# An antibody on the helical face of a YCII-related protein

The surface this antibody covers is mostly helical and largely hydrophobic: a run of phenylalanine, methionine, proline and leucine side chains, bordered by loops and a bit of strand. It belongs to a bacterial YCII-related domain-containing protein. Nothing here is measured in a lab: the structures and every outcome are computed predictions.

Target sequence: MSYRAVEDFMPLALQHGPAHVARLHEFRDRGLLLMVGTFDEPMNGDAMGVFTTREAAEEFIAGDPFVLGGVVASHSVRPWNEVLHPG

Starting antibody variable domains: VH: QVQLVQSGAEVKKPGASVKVSCKASGYTSTKQHFNWMRQAPGQGLEWMGWINPKNGEATYADKFQGRVTFTLDTSISTAYMELSRLRSDDTAVYYCARNEPSKKKKNSLEEIWGQGTLVTVSS VL: DVVMTQSPLSLPVTLGQPASISCRSSQSLLFFLGKSLLHWYLQKPGQSPQLLIYLASDRVSGVPDRFSGSGSGTDFTLKISRVEAEDVGVYYCMQGLQPPNTFGQGTKLEIK

Predicted structure:
């Protein structure tokens, strides 16, 4: 899963952050979300998450407070093959 | 310039209800929550909850669950907080606040507070 | 609930001298973009609280640069490089990551 944030994302991200973080923990606890992060260079609000299935990623997006609240400008889901797993 | 103007001070008896209004004027975002806080005399700040103007959903701190209701009238850009079954320890200044996007700089924040509404609960 | 602990609770300062206020949370406040969802407020006598610093270190527009915030995760500091008379009031830290939002006890800054 990949997110691209709107240009002026921070005011909305601050507001929807608690619910978004709670959803991240929910999906991790269900074993559906394996890892999630944001990028530096640039620090523009873009994010990436690795889910166990496409269906899990799509379920997350459909109810994500960042998507529903307008923090996310666009999103995509791509199949990904792990080549080397960190220890 | 965004401003939040609250209704005037109120004196109530125990067991009554109070409804405080918070009117937003100037440019306001339709996406930003209205937050409610209170401050008892000589005490610190306490968060009561928020209401989302986009969908009307409210989140309440557990301490106030069942006694507080947040509502909106979006046609006049006004939020309301109603607190019922008032007790003497509900005597406080009640504040509304909003985070607003800064017009001066992208990804910057301004936070606007109302002037506060003193609610006194006494027998 | 996340407990926010401020120190000191009373801070008498000579004009022109630095001041420092500590805030510690009972849980990590790490949030989106590696930022911590920790805010600093000043309540001047007789006024509503005003936001000074958001996300631990970001100054609100119009806040003087003598105010700076630092820290991440659980330990945070607000510094005033040279205290002025207008800085008198009660300072609060607040976490916004885990409802209910919670404030520190407040630090009363006074000119001695």
């Amino acid at each position: 899963m990949s997110y691209r944030a709107v240009e002026d994302f921070m005011p909305l991200a601050l507001q929807h952050g608690p619910a978004h973080v709670a959803r991240l923990h929910e999906f991790r606890d269900r074993g559906l979300l394996l890892m999630v992060g944001t990028f530096d260079e640039p620090m523009n609000g873009d994010a990436m998450g690795v889910f166990t299935t496409r269906e899990a990623a799509e379920e997350f997006i459909a109810g994500d407070p960042f998507v529903l609240g307008g923090v996310v400008a666009s999103h995509s889901v791509r199949p990904w093959n792990e080549v080397l797993h960190p220890g | 310039q965004v401003q939040l103007v609250q209704s005037g001070a109120e004196v109530k008896k125990p067991g009554a209800s109070v409804k405080v209004s918070c009117k937003a004027s100037g440019y306001t975002s339709t996406k930003q929550h209205f937050n409610w806080m209170r401050q008892a005399p000589g005490q610190g700040l306490e968060w009561m909850g928020w209401i989302n103007p986009k969908n009307g959903e409210a989140t309440y701190a557990d301490k106030f669950q069942g006694r507080v209701t947040f509502t909106l009238d979006t046609s006049i850009s006004t939020a309301y907080m109603e607190l019922s079954r008032l007790r003497s320890d509900d005597t406080a200044v009640y504040y509304c606040a909003r985070n607003e996007p800064s017009k001066k700089k992208k990804n910057s924040l301004e936070e606007i507070w109302g002037q506060g509404t003193l609610v006194t609960v006494s027998s | 609930d996340v407990v926010m602990t401020q120190s000191p609770l009373s801070l008498p300062v000579t004009l022109g001298q630095p001041a420092s206020i500590s805030c510690r949370s009972s849980q990590s406040l790490l949030f989106f973009l590696g930022k911590s969802l920790l805010h600093w407020y000043l309540q001047k006598p007789g006024q509503s609280p005003q936001l000074l610093i958001y996300l631990a270190s970001d100054r609100v527009s119009g806040v003087p640069d003598r105010f700076s915030g630092s820290g991440s995760g659980t330990d945070f500091t607000l510094k005033i490089s040279r205290v002025e008379a207008e800085d008198v009031g009660v300072y609060y830290c607040m976490q916004g990551l885990q409802p209910p939002n919670t404030f520190g006890q407040g630090t009363k800054l006074e000119i001695k």

Numbering runs sequentially along each chain, not by an antibody scheme. Each trial modifies the running best, initially the starting design, and is compared with it.

## Around the target's Leu14 and Pro18

Trial 1 combines light-chain Phe31→Ala, Asp58→Leu and Asn101→Tyr. Phe31 rests against target Leu14, Gly17 and Val21, while the other two make no steady contact. What follows is a predicted enhancement of binding, and all three replacements are carried forward.

Light-chain Ala31 only grazes target Val21, Leu58 brushes target Met10 and Met43, and Tyr101 settles against target Pro18. Aromatic rings pair well with proline, which may help, but no replacement can take sole credit.

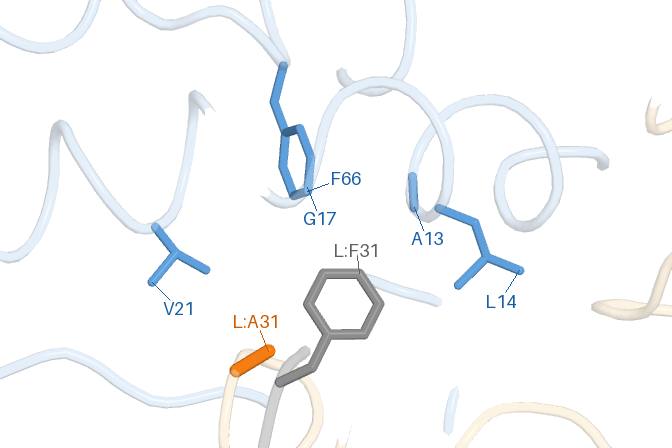
Light-chain Phe31→Ala near target Leu14, Gly17 and Val21, with the old side chain gray, the new one orange and target residues blue. These views use one predicted model apiece and draw its polar contacts as dashes; the discussion ignores those that don't recur across predictions.

Trial 2 makes light-chain His39→Tyr, where histidine touches target Leu14. With this replacement, the binder is expected to track the running best closely, so histidine stays. Tyrosine meets the same leucine, and its larger ring seems to add little.

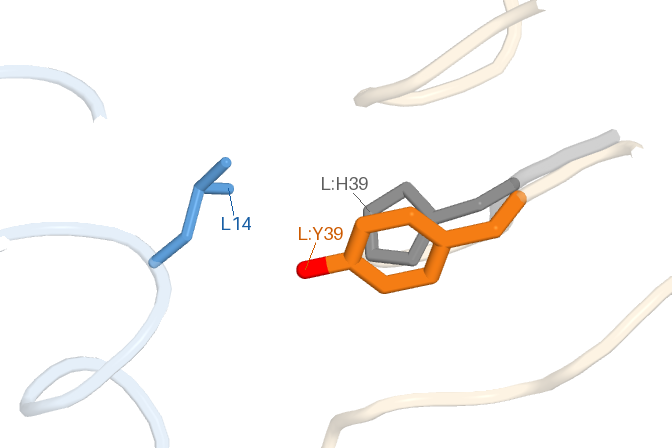
Light-chain His39→Tyr beside target Leu14.

In trial 3, heavy-chain Leu109→Phe changes a residue lying across target Met10, Pro11 and Leu14. The variant shows essentially unchanged predicted binding and is not kept. Phenylalanine covers the same residues, suggesting that leucine already supplies enough nonpolar surface.

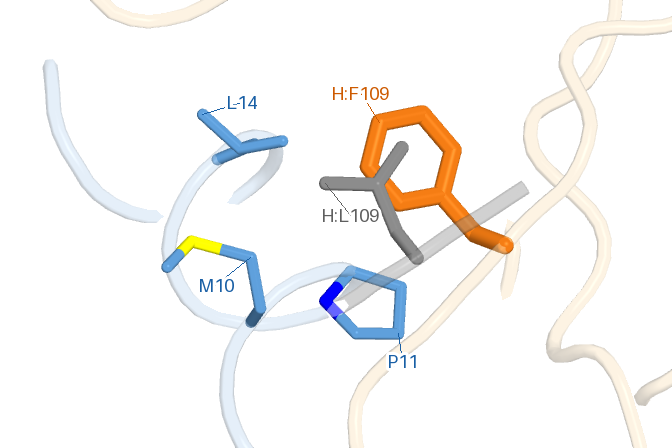
Heavy-chain Leu109→Phe with target Met10, Pro11 and Leu14.

## The patch around target Phe9, Met10 and Met43

Trial 4 joins heavy-chain Leu109→Lys with light-chain Leu33→Arg and Leu97→Ile. The first leucine covers target Met10, Pro11 and Leu14; the second nestles among target Phe9, Met10, Thr38 and Met43; the third meets target Val21. The computed consequence for complex formation is a large loss. No reliable bound structure emerges, though placing charges against hydrophobic patches is a plausible cause.

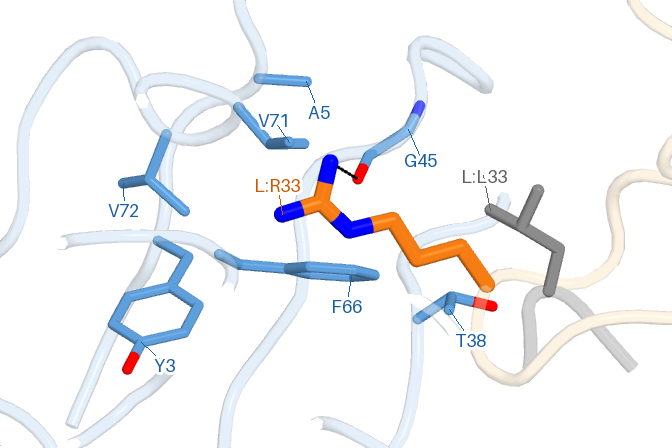
Light-chain Leu33→Arg with target residues including Thr38, Gly45 and Phe66.

In trial 5, the binder is changed by heavy-chain Asn107→Asp and light-chain Phe32→Arg and Gly34→Leu. The asparagine touches target Phe9 and hydrogen-bonds to the target's Met43 backbone. The phenylalanine contacts target Ala13, Leu14, Gly17 and Phe66, and the glycine skims target Thr38. What follows is a severe predicted impairment of binding. The antibody's placement is too uncertain to read contacts from, but buried charge or crowding could contribute.

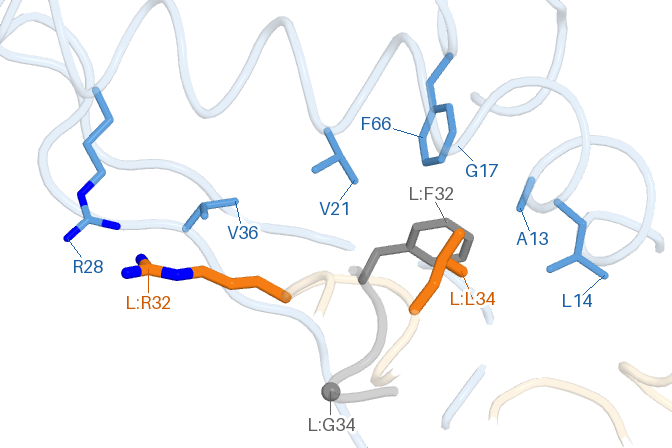
Light-chain Phe32→Arg and Gly34→Leu with target residues including Ala13, Leu14, Gly17 and Phe66.

Trial 6 makes light-chain Leu33→Val, Leu37→Ile and Tyr54→Asn. The original residues respectively sit in the patch around target Phe9, graze target Leu14 and lean on target Met10. With these included, the binder is expected to fall far below the running best. The complex cannot be modelled with confidence, so lost hydrophobic coverage is only a possible explanation.

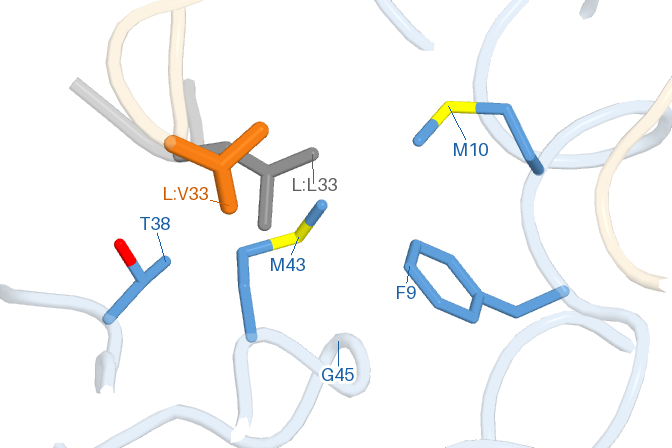
Light-chain Leu33→Val with target Phe9, Met10, Thr38 and Met43.

Trial 7 brings together heavy-chain Asn107→Gly and light-chain Lys35→Val and Tyr101→Phe. The asparagine contacts target Phe9 and the Met43 backbone, the lysine brushes target Met43, and the tyrosine lies against target Pro18. The variant shows sharply reduced predicted binding, with no dependable bound arrangement. Glycine cannot make a side-chain hydrogen bond and may loosen the loop, but its effect is not isolated.

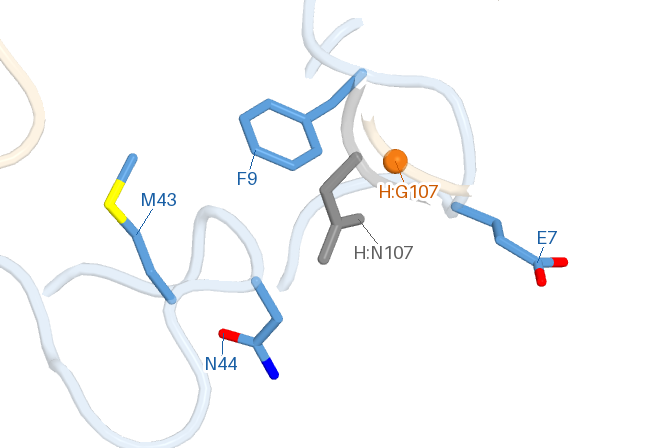
Heavy-chain Asn107→Gly with target Glu7, Phe9, Met43 and Asn44.

Trial 8, light-chain Tyr54→Phe, removes the hydroxyl from a framework residue touching target Met10. The modelled consequence for binding is little difference, and tyrosine stays. Phenylalanine contacts target Met10 and Leu14, so the hydroxyl appears dispensable.

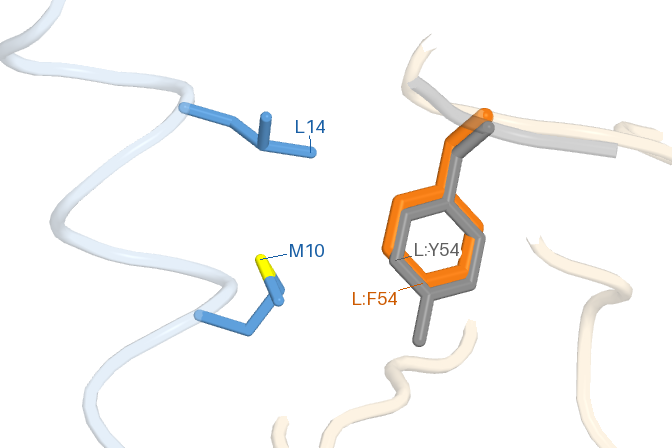
Light-chain Tyr54→Phe beside target Met10 and Leu14.

Trial 9 changes only light-chain Leu33→Asn, at the leucine among target Phe9, Met10, Thr38 and Met43. A large impairment of predicted binding follows. Asparagine touches and hydrogen-bonds to target Thr38 but gives up the rest. The polar bond apparently cannot repay the lost hydrophobic packing.

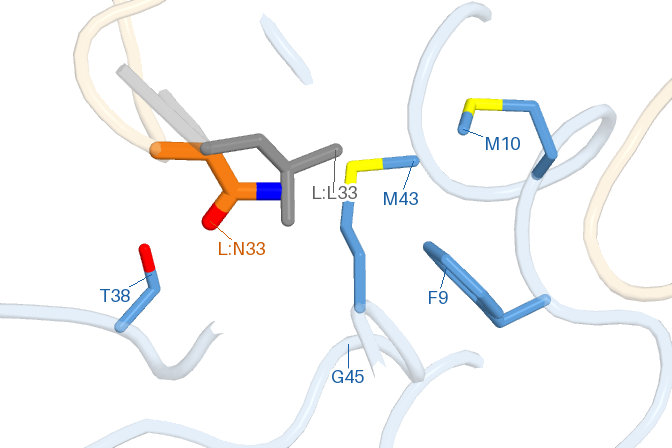
Light-chain Leu33→Asn with target Phe9, Met10, Thr38 and Met43.

Trial 10 tests light-chain Leu33→Val alone, in the same patch. With valine there, the binder is expected to underperform the running best by a wide margin. Valine keeps target Thr38 and Met43 but misses Phe9 and Met10. Being hydrophobic seems insufficient: this side chain probably needs reach too.

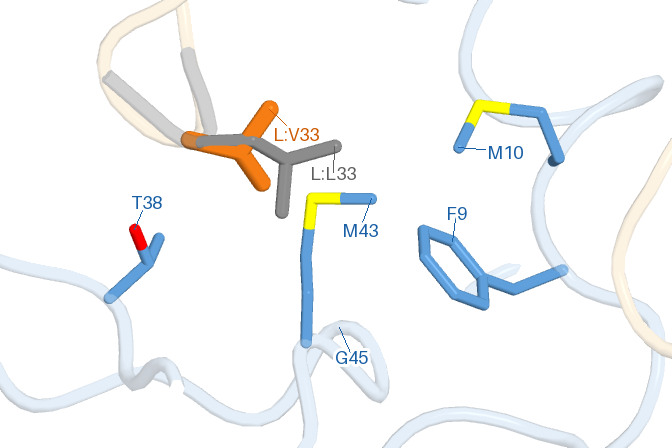
Light-chain Leu33→Val near target Phe9, Met10, Thr38 and Met43.

## Where both chains meet target Leu14

Trial 11 makes light-chain Leu37→Ala, trimming a side chain that only grazes target Leu14. The variant shows improved predicted binding and becomes the running best. Alanine makes no steady target contact, so the contacts do not explain the gain. A smaller residue may let the loop settle more comfortably.

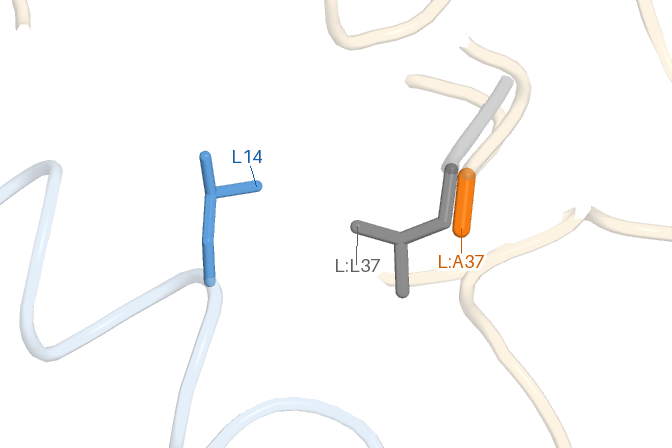
Light-chain Leu37→Ala near target Leu14.

Trial 12 makes heavy-chain Asn99→Leu, where asparagine rests on target Pro11. The computed consequence for complex formation is a gain, and the replacement is carried forward. Leucine keeps that contact and reaches target Leu14, which light-chain His39 and Tyr54 now also touch. A nonpolar side chain probably suits this surface better than an amide, which is costly to pull out of water.

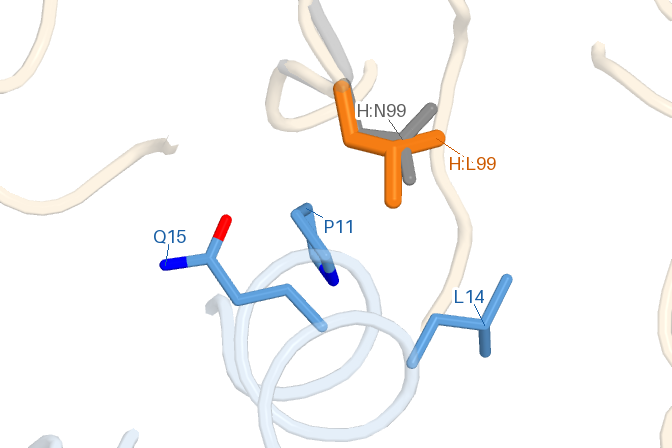
Heavy-chain Asn99→Leu with target Pro11, Leu14 and Gln15.

In trial 13, the binder is changed by heavy-chain Gln32→Asn and Leu109→Tyr, plus light-chain Tyr101→Ser. The original residues touch, in turn, target Leu12, the target's Met10–Pro11–Leu14 patch and target Pro18. What follows is a steep drop in predicted binding.

Heavy-chain Asn32 only skims the helix, heavy-chain Tyr109 misses target Leu14, and light-chain Ser101 has no steady contact. The backbone hydrogen bond from heavy-chain Lys31 to target Gln15 also disappears. These losses may add up.

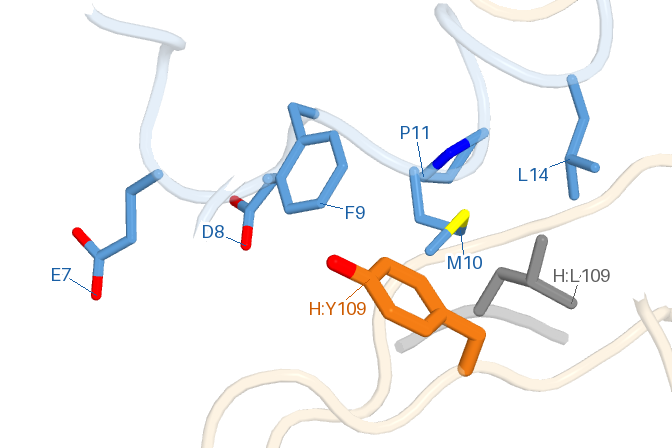
Heavy-chain Leu109→Tyr with target residues including Met10, Pro11 and Leu14.

Trial 14 combines light-chain Phe32→Ile, Leu33→Met and Leu55→Val. Phe32 lies on target Ala13, Leu14 and Gly17, Leu33 occupies the patch around target Phe9, and Leu55 meets target Leu14. With these included, the binder is expected to trail the running best badly.

Methionine keeps its predecessor's partners, but isoleucine touches only target Ala13 and Phe66, and valine scarcely reaches target Leu14. Thinner coverage of the helix is a likely cause, though the replacements cannot be judged separately.

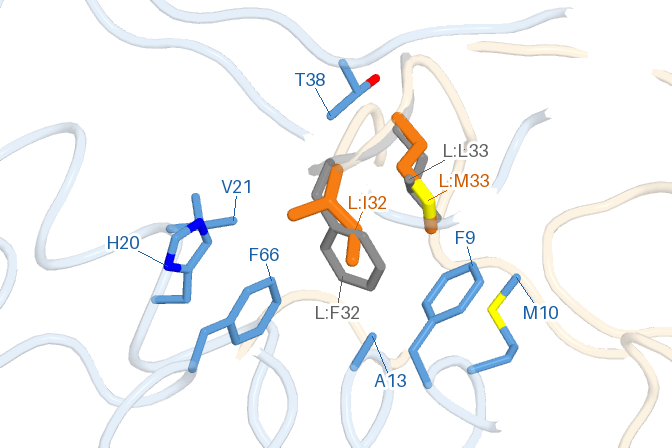
Light-chain Leu33→Met and Phe32→Ile with target residues including Phe9, Met10, Ala13 and Phe66.

Trial 15 makes light-chain Tyr54→Trp, enlarging a ring that contacts target Met10 and Leu14. The variant shows greatly reduced predicted binding. Tryptophan keeps these partners, but heavy-chain Leu99 loses target Pro11, heavy-chain Asn107 loses its bond to target Met43, and light-chain His39 loses target Leu14. Since phenylalanine is tolerated here in trial 8, the extra bulk may be displacing other parts of the interface.

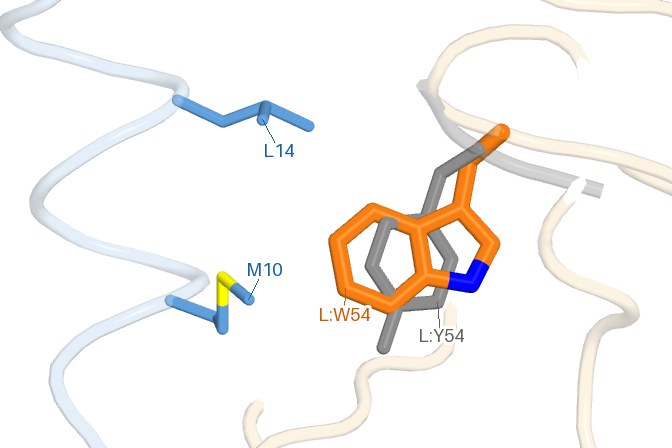
Light-chain Tyr54→Trp beside target Met10 and Leu14.

## The whole interface

The overall best is the trial 12 design, carrying light-chain Phe31→Ala, Leu37→Ala, Asp58→Leu and Asn101→Tyr with heavy-chain Asn99→Leu. It is predicted to bind far better than the start, and its interface is modelled with confidence.

Its sequence: VH: QVQLVQSGAEVKKPGASVKVSCKASGYTSTKQHFNWMRQAPGQGLEWMGWINPKNGEATYADKFQGRVTFTLDTSISTAYMELSRLRSDDTAVYYCARLEPSKKKKNSLEEIWGQGTLVTVSS VL: DVVMTQSPLSLPVTLGQPASISCRSSQSLLAFLGKSALHWYLQKPGQSPQLLIYLASLRVSGVPDRFSGSGSGTDFTLKISRVEAEDVGVYYCMQGLQPPYTFGQGTKLEIK

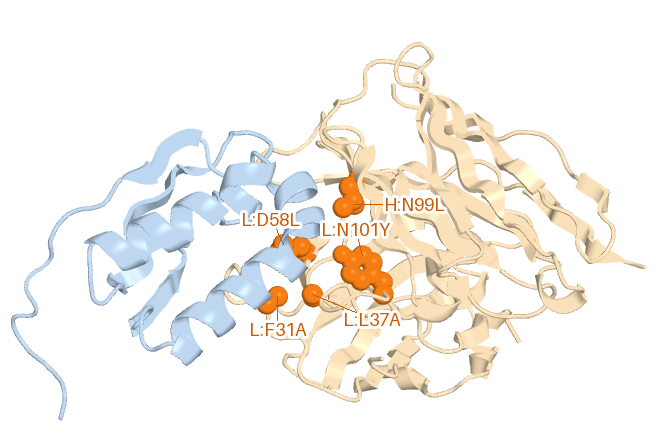
The final complex, with the target pale blue, the antibody pale orange and side chains that differ from the start as orange spheres.

The predictions favor closely fitted hydrophobic coverage. Light-chain position 33 does best with leucine, which reaches target Phe9 and Met10 where valine and asparagine do not. Around target Pro11 and Leu14, they favor leucine at heavy-chain 99, leucine or phenylalanine at heavy-chain 109, and tyrosine or phenylalanine at light-chain 54. At light-chain 37, small alanine is preferred to leucine.

Less certain, because they are changed only in combination, are light-chain Phe32 and Leu55 on the helix, light-chain Tyr101 on target Pro18, and heavy-chain Asn107 bonding to the target backbone. Heavy-chain Lys31 and His33 make backbone hydrogen bonds with target Gln15 but are never varied.

The predictions argue against a short or polar side chain at light-chain 33, tryptophan at light-chain 54 and, more tentatively, new charges facing the hydrophobic patches.